# Designing a Minibinder Against OBP, One Replacement at a Time

Target, OBP from Obtectomera: MDGRICLLLVFLVGGSDAMTRAQLKNSAKMLKKNCMAKNSVTEDQIGNIEKGQFIEEKPVMCYIACIYQMMSIVKNNKLNYEASIKQVDMMYPNDLKESVKKSIENCKSVSDKYKDICEASYWTAKCIYEDNPKDFIFA

Starting binder, a 72-residue minibinder: SREAALRIIRKLIMFFVKIGKNLKSLEEKKEFKKDAREFIERELKKAGFSEEEIEEVLNEFDELMNKELLGQ

In silico complex, binder last:
């Protein structure tokens, strides 16, 4: 048995290693390509969301919803607070976890105003950005 | 370290499996597998793994994706 192969297959249960901001952002680009195609949006429409450019157009809103759906934080066609907290704990850099979770908590009721997942996702993401722009990461 | 890089890459692989399961069509799953494979390969190269080590990890990724996404 080749020991190098066995080491590569070892599962990390509850691993303490955290992704860097750059690694998280780069891995999120995989979601971006798929969600741009599904919602027929261009880079000009969605490329500056992380910098606070929230263009108020339905395709952009549905792009944001697509990202949240791909991250498994949408359940029964609704944003799920507990699922979003789990994703932050699992994937986010350690120095961002508490501040991002606080922003999610501060904005958790925003989605209650909207039946449409695209609108709920858009306004929730915008609320989270405005709550702490410095720590906001989005694809 | 190489061990730390492997742990992060393992986390990315599991994340990509989870994302791929949320795709609805077989065509989307196949395209995503291709893109994710290229991403994993690049990260392994950055971490300094040999071509043989990279091939072994990518074969394991392919098997996991085929099983979990494509029902194989």
């Amino acid at each position: 048995m080749d020991g190098r192969i066995c080491l590569l297959l070892v599962f990390l249960v509850g691993g303490s290693d955290a992704m860097t901001r750059a690694q998280l952002k780069n891995s999120a680009k995989m979601l971006k390509k798929n969600c741009m195609a599904k919602n027929s949006v261009t880079e000009d429409q969605i490329g500056n969301i992380e910098k606070g450019q929230f263009i108020e157009e339905k395709p952009v809103m549905c792009y944001i919803a697509c990202i949240y759906q791909m991250m498994s934080i949408v359940k029964n066609n609704k944003l799920n607070y507990e699922a979003s907290i789990k994703q932050v704990d699992m994937m986010y850099p350690n120095d961002l976890k508490e501040s991002v979770k606080k922003s999610i908590e501060n904005c958790k009721s925003v989605s209650d105003k909207y039946k449409d997942i695209c609108e709920a996702s858009y306004w929730t993401a915008k609320c989270i950005y405005e709550d702490n722009p410095k720590d906001f990461i989005f694809a | 370290s190489r061990e730390a890089a492997l742990r992060i890459i393992r986390k990315l692989i599991m994340f990509f499996v989870k994302i791929g399961k949320n795709l609805k069509s077989l065509e989307e799953k196949k395209e995503f597998k291709k893109d994710a494979r290229e991403f994993i390969e690049r990260e392994l190269k950055k971490a300094g793994f040999s071509e043989e080590e990279i091939e072994e990890v990518l074969n394991e990724f392919d098997e996991l994706m085929n099983k979990e996404l494509l029902g194989q």

OBP is an insect odorant-binding protein, a small secreted carrier of odor molecules, and its greasy first stretch looks like a secretion signal, which cells normally remove. The site studied here includes part of that stretch, the loop after it, and nearby helices. It mixes oily side chains, such as the target's M19, M30 and M70, with positive ones, such as its K33 and K38.

The starting binder meets this surface mainly with helices 1 and 2. Its L12, F15, F16 and I19 sit against oily target residues, while its E28 and D35 pair with the target's K38 and K33. Every structure and every change in binding described here is a computer prediction, and none has been checked by experiment.

## Round 1: D35R

What happens when the binder's D35, on helix 2, becomes arginine? The aspartate forms a salt bridge with the target's K33, and the replacement reverses its charge.

Prediction: D35R is expected to hurt, so the starting binder remains the working design. The new side chain can't be placed reliably. The likely problem is charge: arginine and the target's K33 are both positive, so an attraction gives way to repulsion.

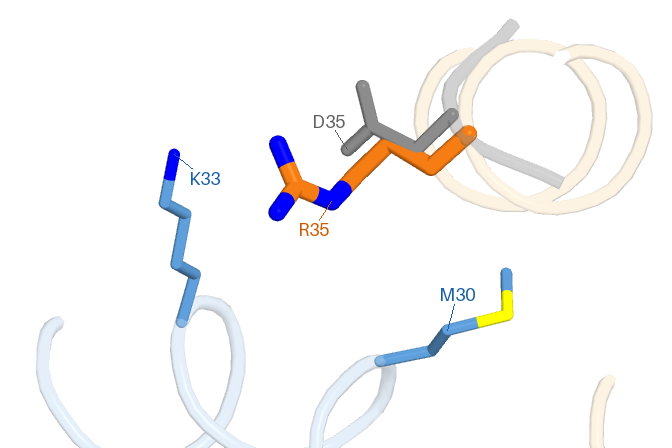
Close-up of D35R near the target's M30 and K33, with the old side chain in gray, the new one in orange and the target's residues in blue. Only one of the repeated predictions is pictured each time, with dashes for its possible hydrogen bonds; some don't hold up in repeat predictions, and the text doesn't count them.

## Round 2: A4G

Does trimming A4, near the start of helix 1, to glycine matter? The alanine has no lasting contact with the target.

Prediction: A4G is expected to make little difference, and the working design stays as it is. G4 only grazes the target's D17, while the binder's E28 now hydrogen-bonds to the target's N34. Alanine was contributing little here, which probably explains why losing its small side chain changes so little.

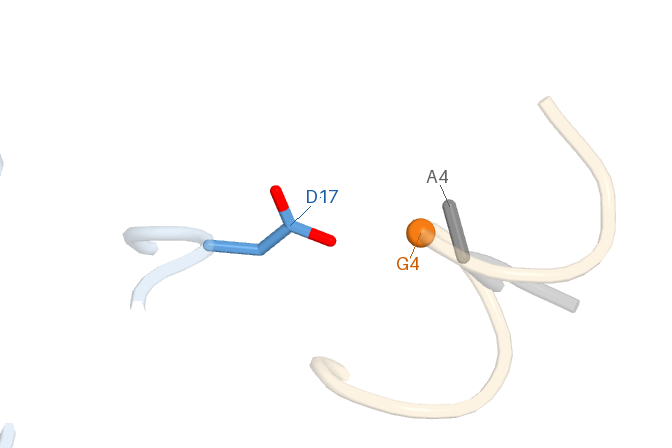
Close-up of A4G beside the target's D17.

## Round 3: N22K

Can a longer, charged side chain serve at position 22, near the end of helix 1? In the working design, N22 rests against the target's M70, hydrogen-bonds to the backbone of Q69 and M70, and also hydrogen-bonds to S72. The replacement is lysine.

Prediction: N22K is expected to help, and it is carried forward. K22 keeps M70 and the hydrogen bond to S72 but gives up the two backbone bonds. Elsewhere, the binder's K11 gains a hydrogen bond to the backbone of the target's M90, and its E43 gains one to Q23. Lysine may suit this spot because its long chain can lie along an oily methionine while its charged end stays among polar groups.

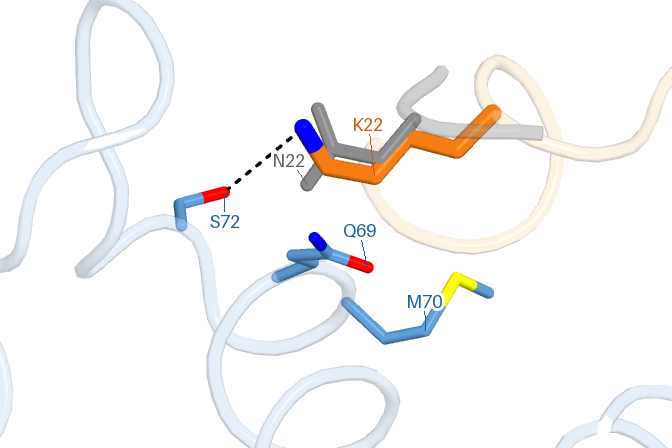
Close-up of N22K with the target's Q69, M70 and S72.

## Round 4: A4R

Position 4 comes up again, this time with a large side chain. A4 now touches the target's D17. Would arginine, with its positive charge, do more?

Prediction: A4R is expected to leave binding about where it was, so A4 stays. R4 makes only a glancing contact with D17, and no salt bridge appears in the model. The binder's L6 picks up contact with the target's F11. Opposite charges alone seem not to be enough when the model shows no firm pairing.

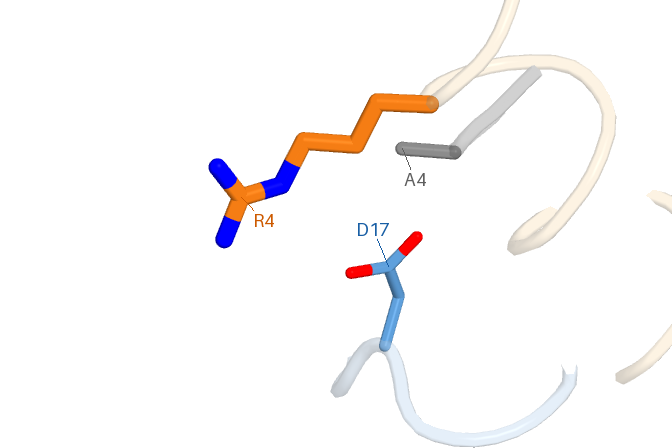
Close-up of A4R beside the target's D17.

## Round 5: L64N

What if a residue away from the interface changes? L64, on helix 3, has no steady contact with the target, and asparagine replaces its oily side chain with a polar one.

Prediction: L64N is expected to hurt, and it is dropped. N64 doesn't touch the target steadily either, but the binder shifts: its F16 gains contact with the target's S27, and its R7 loses L12. The contacts don't settle the cause. One possibility is that leucine supports the binder's own fold, which a polar side chain would do less well.

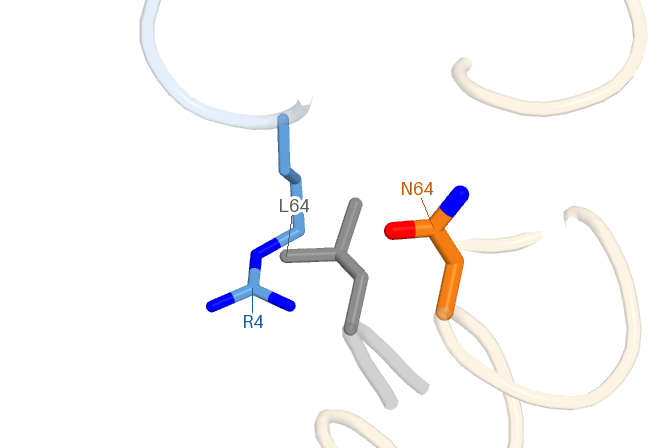
Close-up of L64N, with the target's R4 shown.

## Round 6: N66D and E68K

Two replacements arrive together near the end of helix 3. N66 has no steady target contact, and E68 sits close to the target's D2, which carries the same negative charge. How does the pair N66D and E68K fare?

Prediction: together they are expected to hurt, so neither is kept. Neither new side chain has a dependable position in the model. On charge alone, a lysine near D2 looks sensible, so the contacts leave this result unexplained, and the two effects can't be separated.

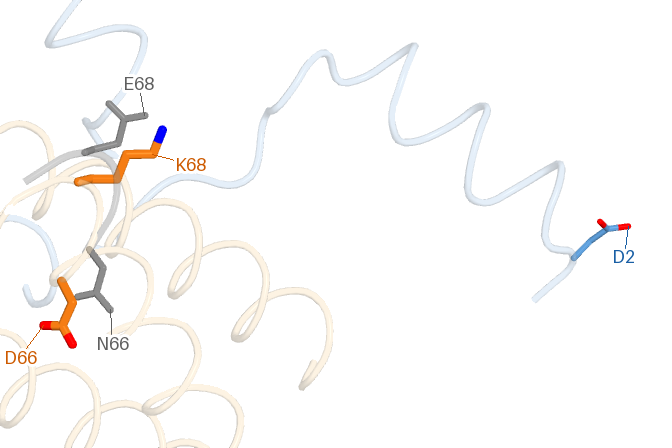
Close-up of N66D and E68K near the target's D2.

## Round 7: K22W

Could a big aromatic side chain make more of the target's M70? K22 lies against M70 and hydrogen-bonds to S72, and the replacement is tryptophan.

Prediction: K22W is expected to hurt badly, and K22 stays. The model offers no reliable position for the tryptophan. It is bulky and rigid and lacks lysine's charge, so it may not fit where a slim, flexible chain does.

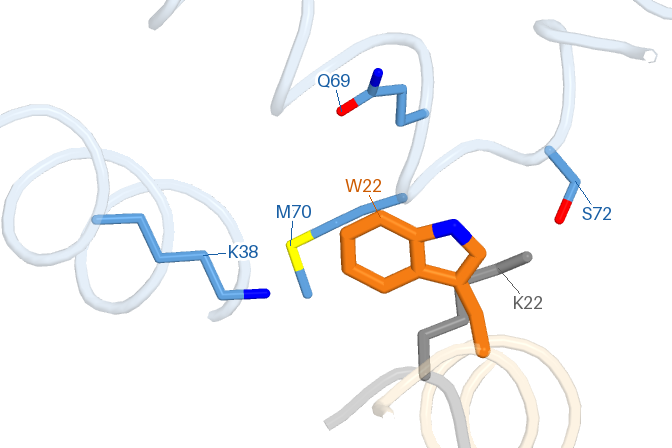
Close-up of K22W with the target's K38, Q69, M70 and S72.

## Round 8: K22V and F39S

This round shortens two contact residues. K22 touches M70 and S72 as before, while F39, on helix 2, sits against the target's N26, S27 and M30. What do valine at 22 and serine at 39 do?

Prediction: the pair is expected to hurt, and the working design is unchanged. Neither new side chain is placed with confidence. Valine can't offer lysine's polar end, and serine is far smaller and less oily than phenylalanine, so either loss could be responsible.

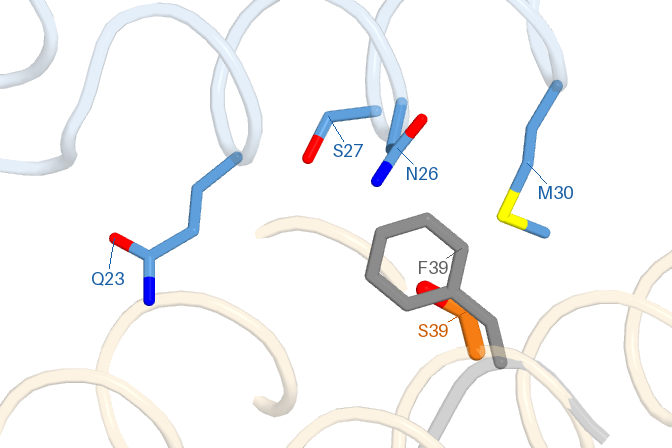
Close-up of F39S with the target's Q23, N26, S27 and M30.

## Round 9: K22E

Is it enough for position 22 to be polar, or does the sign of the charge matter? K22 still holds its contacts with M70 and S72, and glutamate would turn its positive charge negative.

Prediction: K22E is expected to hurt severely, so lysine remains. The glutamate has no trustworthy placement. Since this replacement is also polar and fairly flexible, the reversed charge is the likeliest culprit.

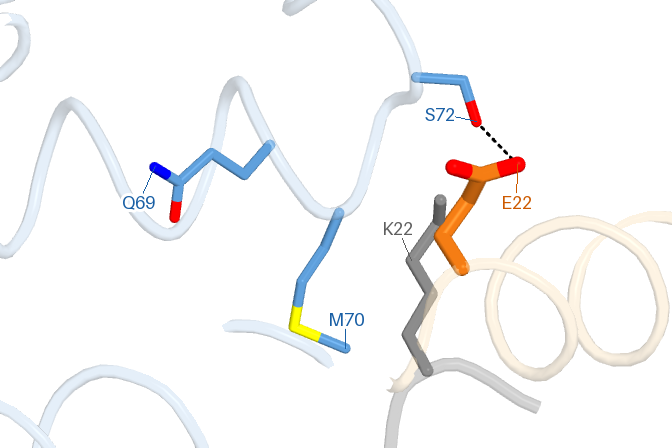
Close-up of K22E with the target's Q69, M70 and S72.

## Round 10: L6V

How much does the shape of an oily residue matter at position 6 of helix 1? L6 has no steady target contact in the working design, and valine is slightly smaller.

Prediction: L6V is expected to hurt, and L6 is retained. Yet V6 touches the target's L9 and L12, and the binder's R7 gains contact with G15. More contacts accompany a weaker prediction, so the contact picture doesn't explain this one.

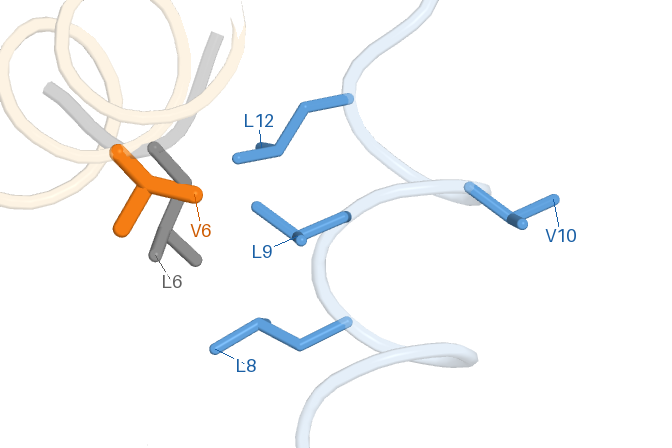
Close-up of L6V with the target's L8, L9, V10 and L12.

## Round 11: D35W

Position 35 returns with an aromatic replacement. D35 still pairs with the target's K33. Can tryptophan make up for that with sheer surface?

Prediction: D35W is expected to hurt badly, and the aspartate stays. The tryptophan has no dependable pose. It has no negative charge to offer K33, and that loss is shared with D35R.

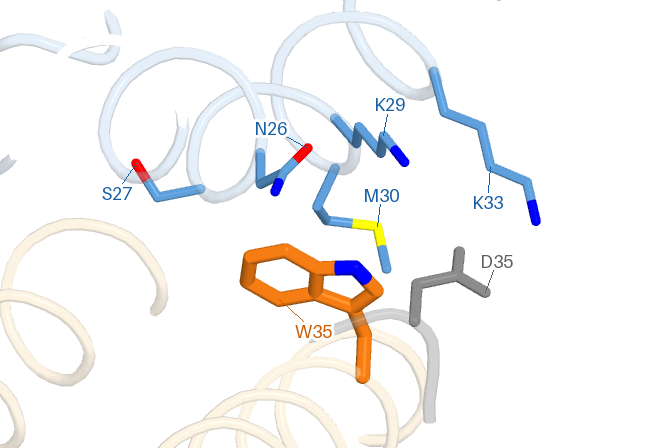
Close-up of D35W with the target's N26, S27, K29, M30 and K33.

## Round 12: R10E and K22I

Two helix 1 residues change at once. R10 just brushes the target's L8, while K22 contacts M70 and S72. What follows from a negative charge at 10 and an oily side chain at 22?

Prediction: the combination is expected to hurt, so both originals stay. Neither replacement is positioned reliably. Isoleucine could still meet M70 but can't hydrogen-bond to S72 through its side chain, which may be part of the cost. The share due to R10E is unknown.

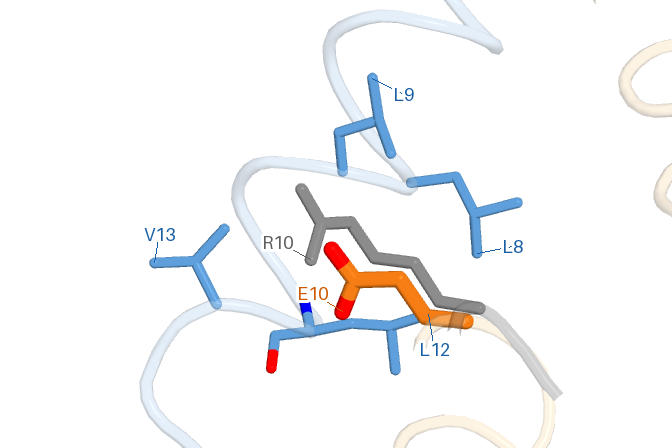
Close-up of R10E with the target's L8, L9, L12 and V13.

## Round 13: K24D

K24 lies in the loop between helices 1 and 2, with no steady target contact. What changes if this positive residue becomes a negative aspartate?

Prediction: K24D is expected to help, and it joins the working design. D24 forms a salt bridge with the target's K38. Opposite charges now meet where a lysine had no partner, which is a plausible source of the gain.

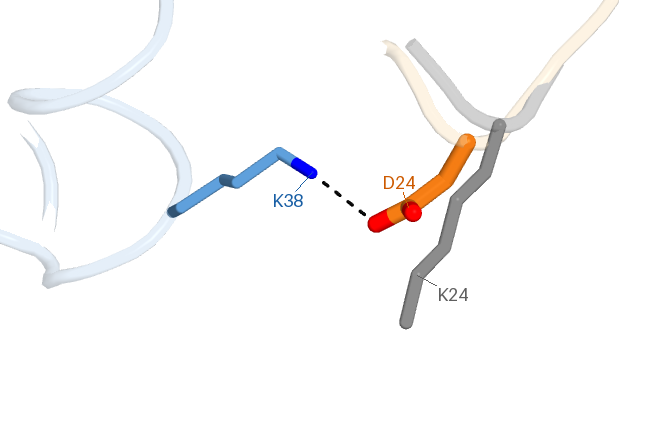
Close-up of K24D with the target's K38.

## Round 14: E28N and E31L

Are the negative charges on helix 2 needed? E28 hydrogen-bonds to the target's N34, and E31 forms a salt bridge with K33. The replacements, asparagine and leucine, are both uncharged.

Prediction: together they are expected to hurt, and the working design holds. N28 only skims N34, and L31 has no steady target contact. The binder's D24 also loses its salt bridge with K38, though F16 gains contact with S27. Less negative charge near the target's lysines fits the result, but the two replacements can't be judged separately.

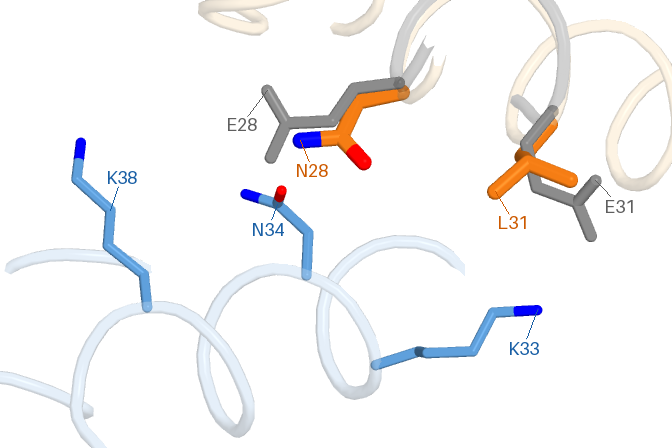
Close-up of E28N and E31L with the target's K33, N34 and K38.

## Round 15: L12N and E60Q

One replacement falls in the middle of helix 1 and the other on helix 3. L12 rests on the target's M19, and E60 lightly touches I5 and L7. What do asparagine at 12 and glutamine at 60 bring?

Prediction: the pair is expected to hurt badly, and neither is kept. N12 hydrogen-bonds to the target's S27, while Q60 hydrogen-bonds to the backbone of I5 and touches I5 and L9. The binder's I8 also gains Q23. Against that, F39 loses S27 and M30, and E43 loses its hydrogen bond to Q23. Swapping an oily side chain for a polar one beside M19 is a likely cost, though E60Q may contribute.

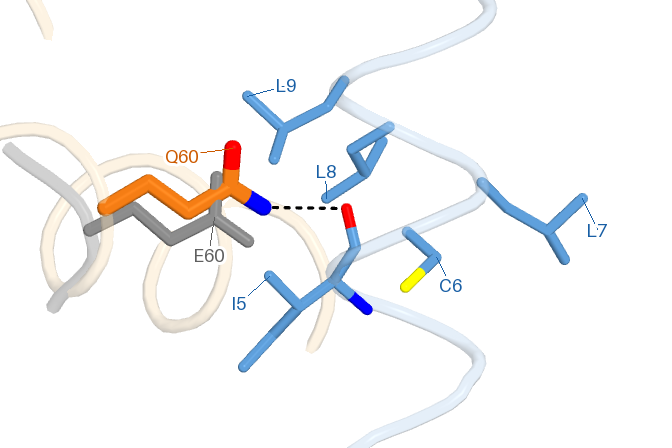
Close-up of E60Q with the target's I5, C6, L7, L8 and L9.

## Round 16: L12F and I19A

Here one oily residue grows and another shrinks. L12 sits on the target's M19, and I19, further along helix 1, sits on L31. How do phenylalanine at 12 and alanine at 19 perform together?

Prediction: the pair is expected to help a great deal, and both are carried forward. F12 reaches M19, Q23, S27 and M91, while A19 touches M70. The binder's K11 gains contact with M19 and M90, and F15 gains L31. There are losses too: K11's hydrogen bond to the backbone of D17 and K22's to S72. The larger aromatic surface of F12 probably matters, but I19A was never tested alone.

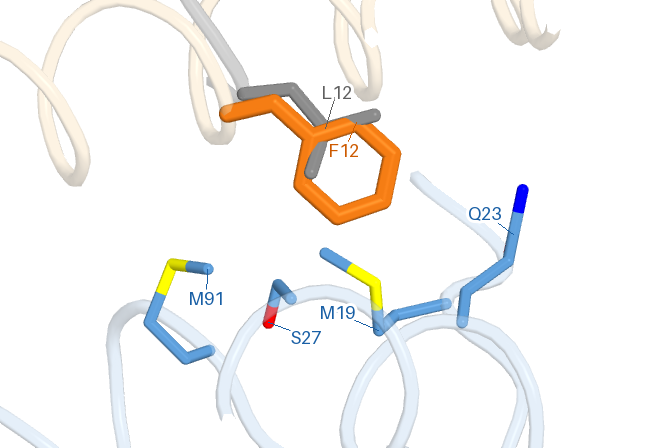
Close-up of L12F with the target's M19, Q23, S27 and M91.

## Round 17: A36S and E68K

A36, on helix 2, barely meets the target's M30, and E68, on helix 3, has no steady target contact. Do serine and lysine at these positions change anything?

Prediction: A36S and E68K together are expected to make almost no difference, so the working design is kept. S36 still barely meets M30, K68 remains without a steady contact, and the binder's K22 gains contact with Q69. Small changes at the edge of the contacts plausibly have small effects.

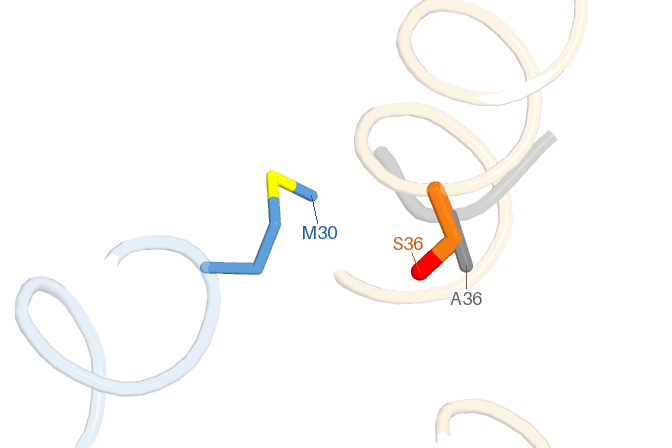
Close-up of A36S near the target's M30.

## The design that comes out on top

The best design is the one from Round 16, which carries N22K, K24D, L12F and I19A. It is predicted to bind far better than the starting binder.

Final binder: SREAALRIIRKFIMFFVKAGKKLDSLEEKKEFKKDAREFIERELKKAGFSEEEIEEVLNEFDELMNKELLGQ

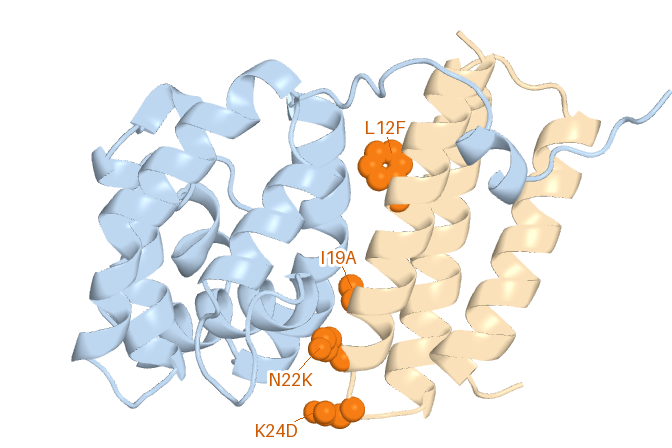
The whole final complex, with the target in pale blue, the binder in pale orange and the side chains that differ from the start as orange spheres.

## What this target wants from a binder

The predictions favor an oily face on helix 1. F12, F15 and F16 cover the target's M19, S27, M30, L31 and M91, and F32 and F39 on helix 2 extend that cover around M30. Position 12 appears to want a large oily side chain: phenylalanine came with a large gain and asparagine with a large loss, though each had a companion replacement. Small alanine at 19 is acceptable in the best design, but its own effect is unknown.

Around that oily core, the predictions favor negative charge facing the target's lysines. D35 and E31 pair with K33, and D24 pairs with K38. The case is clearest at 35, where arginine and tryptophan each hurt alone, and at 24, where aspartate alone helped. For E31, the evidence comes only from a paired round.

Position 22 favors lysine, long and positively charged, lying against M70. Tryptophan and glutamate are each predicted to be very costly there, while valine and isoleucine appeared only in losing pairs. Position 4 tolerates glycine or arginine with little effect. L6 and L64 are best left alone, even though the contacts don't show why.

What to avoid, then, is positive or bulky aromatic replacements at 35, negative charge at 22, and polar side chains in the oily center of helix 1. Contact counting also needs care: L6V gained contacts and was still expected to hurt.